The binder covers a patch of a UPF0102 protein from Dermacoccaceae (DFJ65_1685, possibly a single domain of it), where exposed strands, their neighbouring loops and the end of a helix meet. It is a 67-residue minibinder with two helices. Structures and outcomes alike are computed here, so each verdict comes from a prediction and none from an experiment.

Target sequence: MDEEMTRHRRSLGAQGEEIAADYLRSLDWSLLERNWRCNEGELDMIAYDCETGAVVAVEVKTRNTAHFGRPVEHVGQDKIDRVHRLVRRWLYEQGLFAREVRVDLIGIVLVDDAVVDLEHLRDIA

Starting binder: QEEELEEALKELREILEELEEMLEETKDKGDKAEIMVAIFKVLDAIAEVRKLIREVRRRRRRRRRRR

The predicted pose of the binder on its target:
Amino acid sequence: MDEEMTRHRRSLGAQGEEIAADYLRSLDWSLLERNWRCNEGELDMIAYDCETGAVVAVEVKTRNTAHFGRPVEHVGQDKIDRVHRLVRRWLYEQGLFAREVRVDLIGIVLVDDAVVDLEHLRDIA
Amino acid sequence: QEEELEEALKELREILEELEEMLEETKDKGDKAEIMVAIFKVLDAIAEVRKLIREVRRRRRRRRRRR
């Protein structure tokens, strides 16, 4: 039997994104887009923060161990800059105007399919 | 009144859910774009109503302190 014994098993990244989506919904944010792709890259999530009225690109980092410290510590500035460009491109393609645009990072640590840690860093750029 | 604002918020959330369902069911790219614009307007209204609720609550706290 291989490591994919059941059809409902999801990749670590997909599990993390579902956890992040549930977390954002618990904040009463609306998810506008998931796994958006264009020829310059991709975005994990785009959400609307109803408390601030901001459109937020949310990048999700998930690990199944704490070997390398917190998941959020390994996000480079080049990635953050690309995410900023991509969310503005997404807005343009939708014909939307946002009063504020942000990039947030959600770091998740899963151990044995249980959430051990969740960290939400707002406005990382 | 705070109670009326809370009811407006509930109604806006219901409209949002309906629009989100329409977006998922709609295949035409032009129609999807129009639905997304409508969603965005509703989200802006929700944000404004939430702001008003906070202001009403803040004013009530100030009045209680003065009594």

At the start, helix 2 provides most of the interface. The binder's Met36, Phe40 and Leu43 lie along a surface formed by target Ser30, Leu32, Tyr48, Val55 and Leu96, and its Asp44 hydrogen-bonds to Tyr48. Its Ile46 and Ala47 rest on target Cys50, while its Arg13, Arg50 and Arg54 pair with acidic target Asp28 and Glu51.

Every edit is to the binder, and each variant is built on and compared with the incumbent, the best design so far.

## Variant 1: both helices

Relative to the starting design, Glu20Gln/Ala33Lys/Arg50Glu/Arg54Tyr is predicted to bind far worse. The variant cannot be placed reliably on the target. Binder Glu20 and Ala33 only graze it in the incumbent, but Arg50 forms salt bridges with target Asp28 and Glu51, and Arg54 with Glu51. Removing both positive charges and putting an acid beside acids is the likeliest cause, though no edit is isolated.

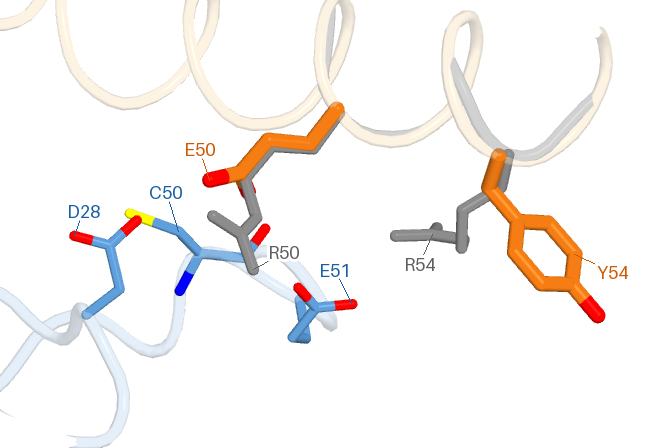
Arg50Glu and Arg54Tyr laid onto the earlier pose near target Asp28, Cys50 and Glu51, with old side chains gray, new ones orange and target residues blue. Each close-up shows one of several predicted models, with close polar atoms joined by dashes; the text follows the consensus of the predictions, so the two can differ.

## Variant 2: positions 40 and 46

The bottom line on Phe40Arg/Ile46Phe is poorer predicted binding. The binder adopts a different pose. Phe40 lies against target Leu32, Tyr48, Val55 and Leu96, whereas Arg40 meets Tyr48 and Cys50, and position 46 moves from target Cys50 to Gln94 and Leu96. A charged side chain plausibly suits the hydrophobic site of Phe40 badly.

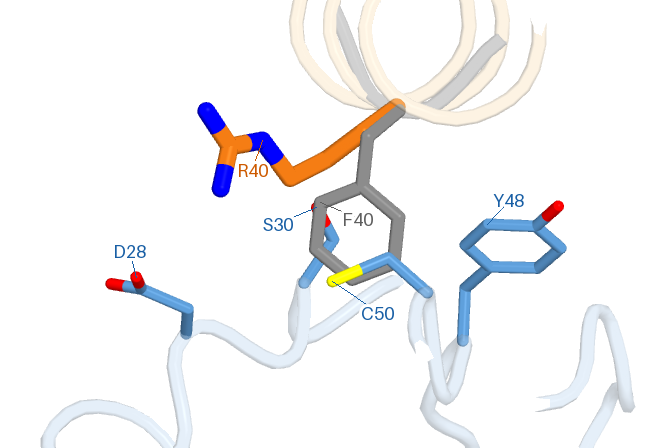
Phe40Arg near target Asp28, Ser30, Tyr48 and Cys50, with the old binder laid onto the new pose.

## Variant 3: positions 40 and 50

After Phe40Gly/Arg50Tyr, the binder is predicted to show a large loss in affinity. No dependable pose emerges. Glycine removes the ring that covers target Leu32, Tyr48, Val55 and Leu96, and it also favors helices poorly. Tyrosine cannot replace the salt bridges to target Asp28 and Glu51. Either loss could account for the result.

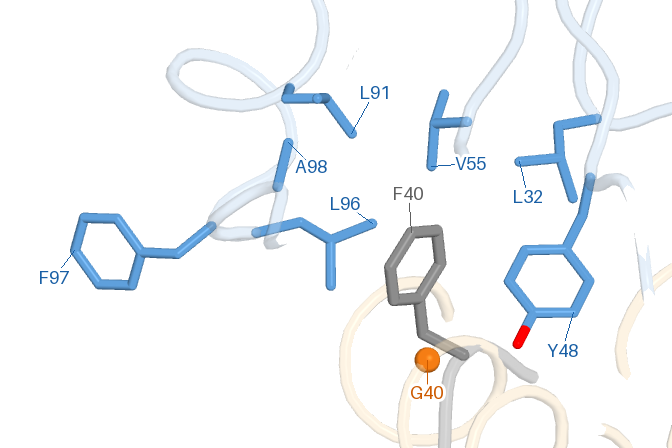
Phe40Gly with target Leu32, Tyr48, Val55 and Leu96.

## Variant 4: positions 39 and 50

Ile39Val/Arg50Lys is expected to weaken binding greatly. The placement of the binder becomes uncertain, although both edits are conservative. Binder Ile39 only brushes target Leu32, and lysine keeps the charge that Arg50 presents to target Asp28 and Glu51. The contacts do not explain so large a drop.

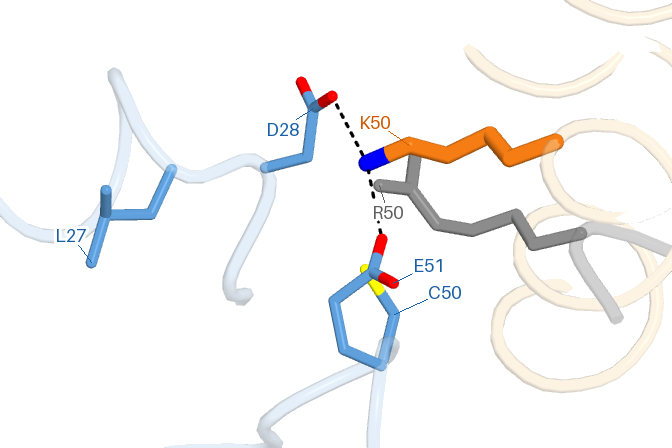
Arg50Lys with target Leu27, Asp28, Cys50 and Glu51.

## Variant 5: positions 8 and 43

Relative to the incumbent, Ala8Lys/Leu43Ala is predicted to bind better. Position 8, on helix 1, makes no lasting contact before or after. Binder Leu43 lies against target Ser30 and Tyr48, while Ala43 touches only Tyr48.

Binder Glu20 now reaches Ser30, forms a salt bridge with target Arg25 and hydrogen-bonds to the backbone of target Leu31. In exchange, binder Phe40 leaves target Val55 and Ile46 leaves Cys50. The smaller side chain may let the helices settle differently against the strands, though an indirect effect of Lys8 remains possible. Both edits are carried forward.

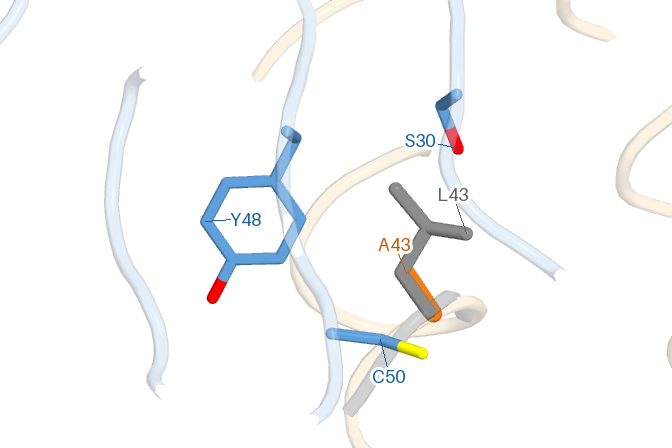
Leu43Ala near target Ser30, Tyr48 and Cys50, with the old binder laid onto the new pose.

## Variant 6: position 36

For Met36Lys, the predicted bottom line is much poorer binding. Met36, on helix 2, nestles against target Leu32, Trp90 and Leu96. Lys36 gives up that packing for a salt bridge with target Glu33. Binder Leu23 also loses Leu32, and Glu20 loses target Arg25, despite some new helix 1 contacts with target Ser30. In this setting, an exposed ion pair seems a poor trade for hydrophobic burial.

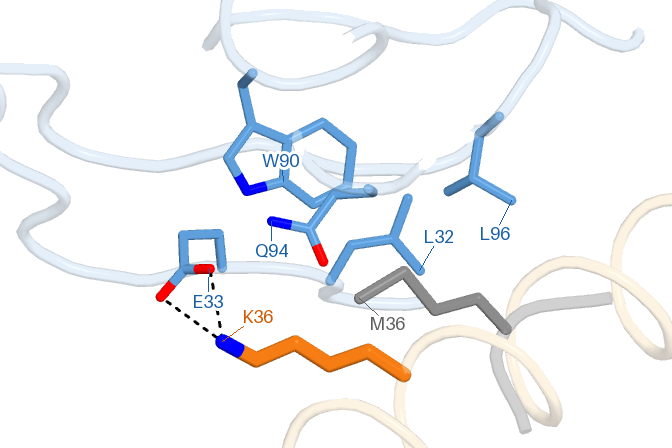
Met36Lys with target Leu32, Glu33, Trp90, Gln94 and Leu96.

## Variant 7: both helices

After Leu16Glu/Glu20Gln/Phe40Leu/Arg50Ala, modelled affinity falls far below the incumbent's. The binder finds no reliable position. Ala50 cannot pair with target Asp28 and Glu51, Gln20 lacks the charge that meets target Arg25, and Leu40 offers less surface to target Leu32, Tyr48 and Leu96. Glu16 also adds an acid near Asp28. Their separate effects are unknown.

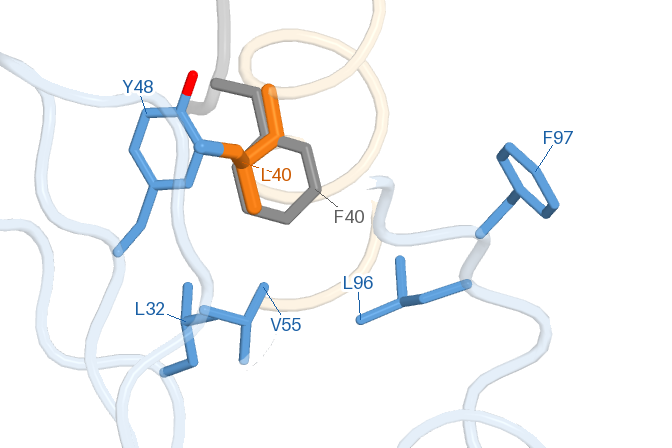
Phe40Leu with target Leu32, Tyr48, Val55, Leu96 and Phe97.

## Variant 8: positions 24, 39, 43 and 47

Glu24Ala/Ile39Leu/Ala43Val/Ala47Asp is expected to weaken binding sharply. No trustworthy complex is modelled. Binder Glu24 is marginal to the interface, whereas Ile39 rests on target Leu32, Ala43 on Tyr48 and Ala47 on Cys50. Branched valine may crowd Tyr48, and Asp47 would bring negative charge close to target Asp28 and Glu51, but neither idea is tested alone.

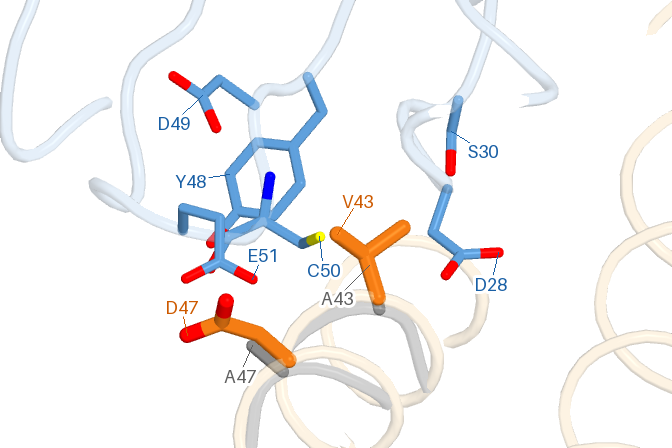
Ala43Val and Ala47Asp laid onto the earlier pose near target Asp28, Tyr48, Cys50 and Glu51.

## Variant 9: positions 23 and 37

Compared with the incumbent, Leu23Phe/Val37Ser is predicted to bind worse. Phe23, on helix 1, keeps the contact with target Leu32 and adds Trp90, while Ser37 loses the light touch of valine on target Leu96. Binder Phe40 also leaves Leu96, and salt bridges from binder Asp44 to target Arg99 and binder Arg50 to target Glu51 disappear. The larger ring may shift helix 2, at a cost that new hydrogen bonds elsewhere do not repay.

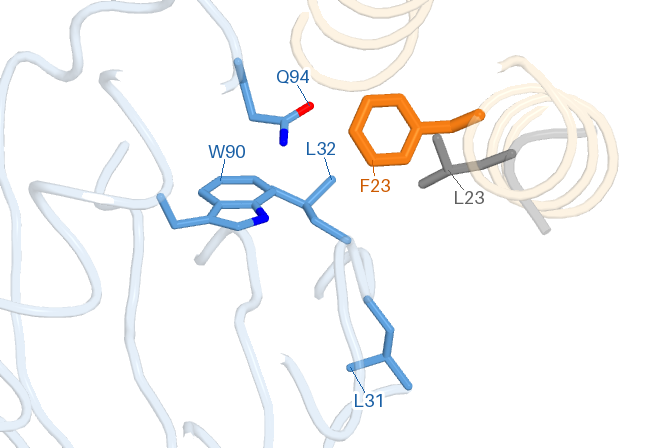
Leu23Phe with target Leu31, Leu32, Trp90 and Gln94.

## Variant 10: position 36

The bottom line on Met36Trp is that predicted binding is about unchanged. Tryptophan keeps target Leu32, Trp90 and Leu96, adds Gln94 and hydrogen-bonds to the Leu32 backbone. However, binder Ile39 comes off Leu32, Phe40 off Leu96 and Glu20 off target Ser30. The ring apparently gains about as much as its neighbours lose, and the incumbent keeps Met36.

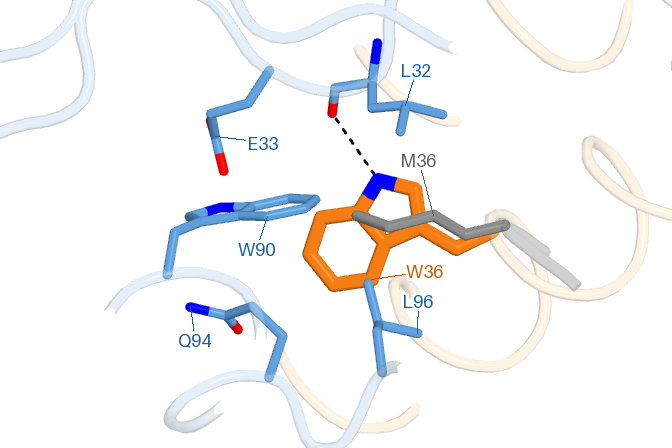
Met36Trp with target Leu32, Glu33, Trp90, Gln94 and Leu96.

## Variant 11: position 46

After Ile46Phe, the binder is predicted to show a gain in affinity over the incumbent. Both side chains lie against target Asp28, and the broader ring may cover this loop better. Binder Glu20 trades its links to target Arg25 and Leu31 for a hydrogen bond to Ser30, and binder Arg50 loses its bond to the target Leu27 backbone, so the contacts alone do not explain the gain.

Phe46 is carried forward. Its success here suggests that Arg40 was the trouble in variant 2, although the background differs.

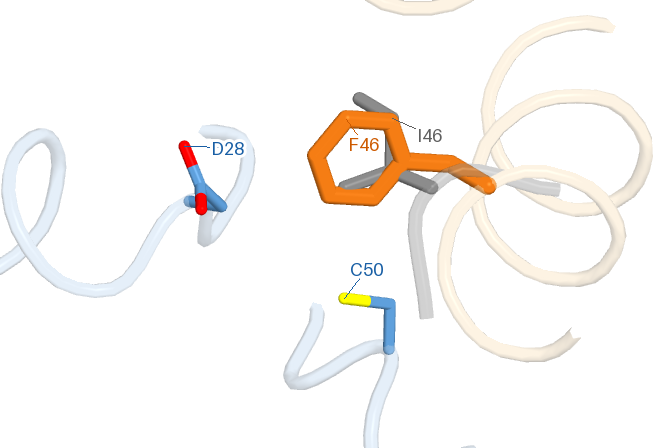
Ile46Phe with target Asp28 and Cys50.

## Variant 12: positions 16 and 40

Leu16Ala/Phe40Met is expected to leave binding roughly as it is. Ala16 gives up only a faint contact with target Ser30. Met40 retains target Tyr48 and Leu96 but not Leu32, and binder Glu20 swings from Ser30 back to target Arg25. A flexible hydrophobic chain seems able to stand in for the ring at position 40. Neither edit is adopted from this variant.

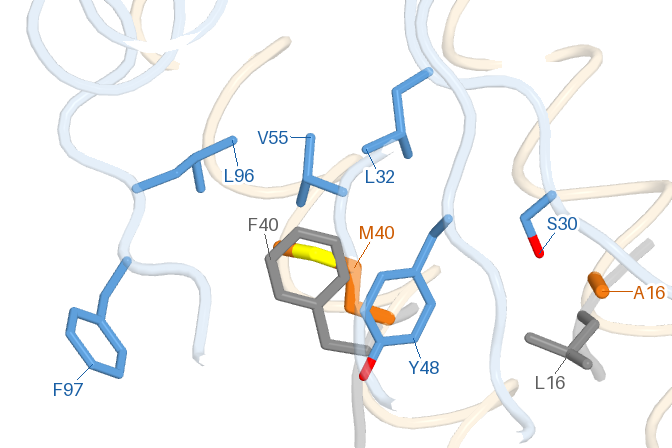
Phe40Met and Leu16Ala with target Ser30, Leu32, Tyr48 and Leu96.

## Variant 13: positions 36, 40, 50 and 51

Relative to the incumbent, Met36Lys/Phe40Met/Arg50Lys/Lys51Arg is predicted to bind better. This time Lys36 preserves the packing against target Leu32, Trp90 and Leu96 while forming a salt bridge with Glu33 and a hydrogen bond with Gln94. Met40 covers target Leu32, Tyr48 and Leu96, and Lys50 keeps the salt bridges to target Asp28 and Glu51. Binder position 51 stays clear of the target.

Unlike in variant 6, Lys36 uses both its hydrocarbon stem and its charged tip, perhaps because the more pliable Met40 leaves it room. No single edit can take the credit, and all four are carried forward.

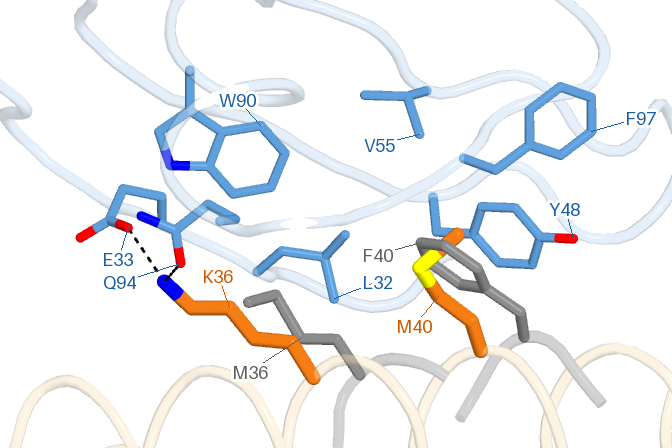
Met36Lys and Phe40Met with target Leu32, Glu33, Tyr48, Trp90 and Gln94.

## Variant 14: position 44

With Asp44Leu, the bottom line is poorer computed binding. Asp44, on helix 2, both touches target Tyr48 and hydrogen-bonds to it. Leucine keeps only the touch, and a new contact between binder Ala47 and target Glu51 does not compensate. The tyrosine hydroxyl appears to need a polar partner here.

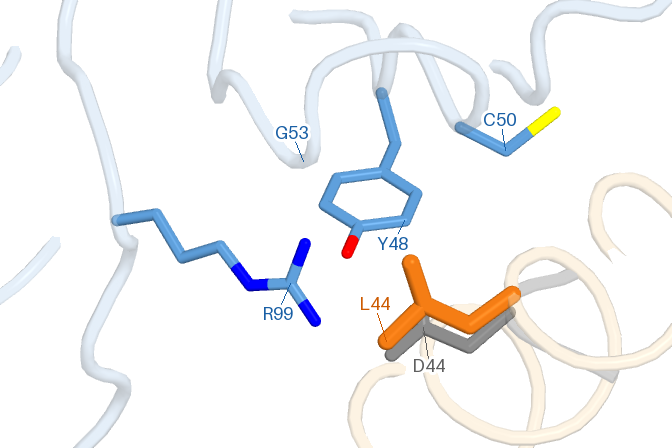
Asp44Leu with target Tyr48, Cys50, Gly53 and Arg99.

## Variant 15: position 20

After Glu20Met, predicted affinity is about on a par with the incumbent's. By now Glu20 only skims target Arg25, Trp29, Ser30 and Leu31, and Met20 settles against Leu31. With its partners changing from variant to variant, this helix 1 position looks peripheral. Glu20 stays.

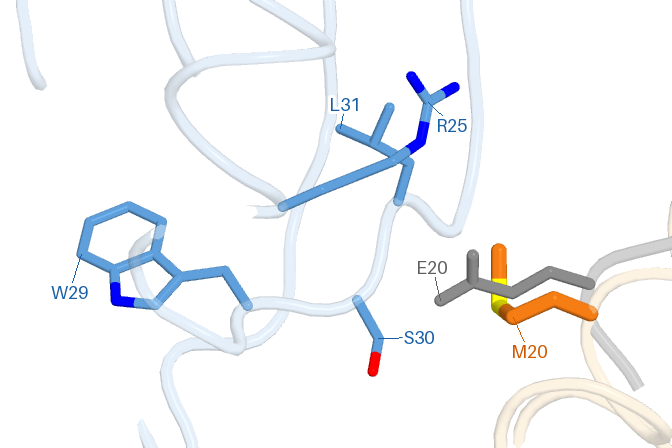
Glu20Met with target Arg25, Trp29, Ser30 and Leu31.

## Variant 16: position 16

Leu16Phe is expected to weaken binding severely. Both side chains make only slight contact with target Ser30, so the contacts leave the loss unexplained. Since alanine is tolerated in variant 12, extra bulk on helix 1 may be the problem, perhaps by disturbing the binder's own packing.

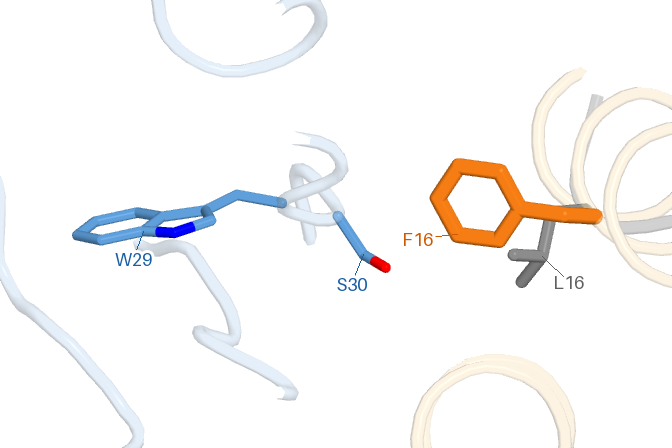
Leu16Phe with target Trp29 and Ser30.

## Variant 17: positions 13, 36, 44 and 50

Against the incumbent, Arg13Leu/Lys36Asn/Asp44Glu/Lys50Arg is predicted to bind worse. Leu13 loses the salt bridge to target Asp28. The short Asn36 touches target Leu32 and bonds to its backbone, but gives up Glu33, Trp90, Gln94 and Leu96. Glu44 keeps the hydrogen bond to target Tyr48 and adds a salt bridge with Arg99, while Arg50 holds Asp28 and Glu51. The losses at 13 and 36 are therefore the likelier causes, even though binder Lys32 picks up target Glu33.

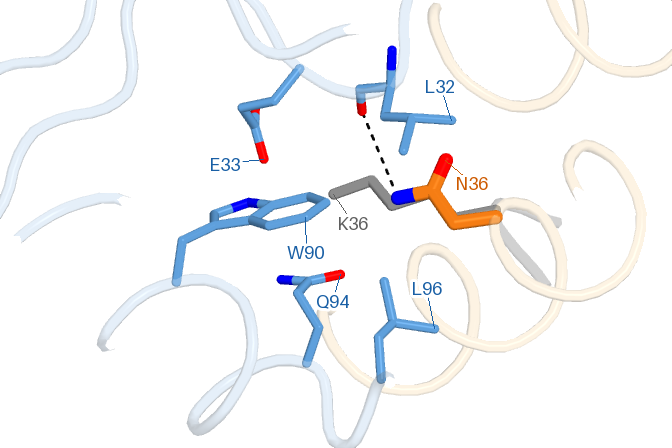
Lys36Asn with target Leu32, Glu33, Trp90, Gln94 and Leu96.

## Variant 18: position 33

The bottom line on Ala33Arg is that modelled binding is essentially unaffected. Ala33, early in helix 2, is just within reach of target Gln94 and Leu96. Arginine lies along Gln94 and hydrogen-bonds to its backbone, but such contacts at the rim may be too exposed to water to add much. Ala33 stays.

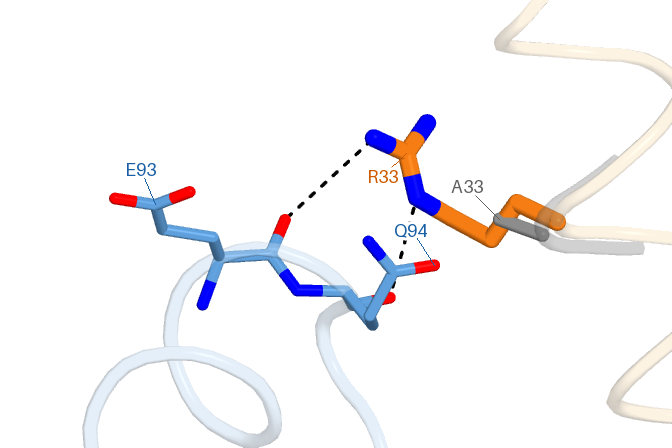
Ala33Arg with target Glu93 and Gln94.

## Variant 19: positions 23, 40, 43 and 50

After Leu23Met/Met40Val/Ala43Asn/Lys50Val, the binder is predicted to show a large loss in affinity. Its position on the target becomes uncertain. Met23 alters a contact with target Leu32, Val40 is probably too short to span Leu32, Tyr48 and Leu96, and Asn43 puts a larger polar group against Tyr48. Val50 removes the charge facing target Asp28 and Glu51. Any of these could contribute.

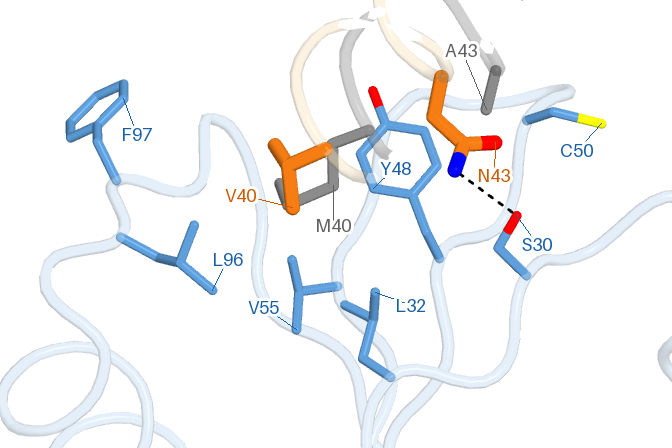
Met40Val and Ala43Asn with target Ser30, Leu32, Tyr48 and Leu96.

## The final design and what the target wants

The best design overall is variant 13, which carries Ala8Lys/Met36Lys/Phe40Met/Leu43Ala/Ile46Phe/Arg50Lys/Lys51Arg. It is predicted to bind far better than the start, with a confidently modelled interface.

Final binder: QEEELEEKLKELREILEELEEMLEETKDKGDKAEIKVAIMKVADAFAEVKRLIREVRRRRRRRRRRR

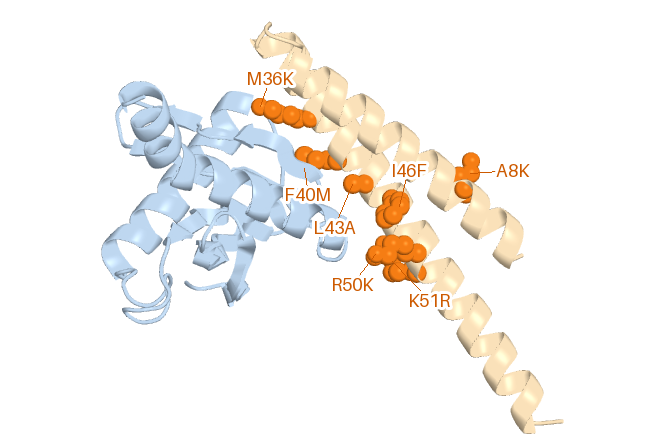
The final complex, with the target pale blue, the binder pale orange and side chains that differ from the start as orange spheres.

The predictions favor a helix with a hydrophobic centre and charged flanks. Binder position 40 needs a long or large nonpolar side chain, methionine or phenylalanine, over target Leu32, Tyr48 and Leu96, supported by Leu23, Val37 and Ile39. Position 36 should reach target Leu32, Trp90 and Leu96. Methionine and tryptophan both do so, while lysine, which adds target Glu33, is favored only where its stem stays packed.

Further along, the predictions favor small residues at binder positions 43 and 47, against target Tyr48 and Cys50, a hydrogen-bond acceptor for Tyr48 at 44, and phenylalanine at 46 over target Asp28. Target Asp28 and Glu51 are best met by positive side chains at binder positions 13, 50 and 54. Every variant that removes the charge at 50 is predicted to bind far worse, though each includes other edits.

The changes to avoid, on these predictions, are acids facing that acidic patch, a short or charged residue at 40, leucine at 44 and a bulky ring at 16. Extra contacts at rim positions 20 and 33 bring no clear predicted gain.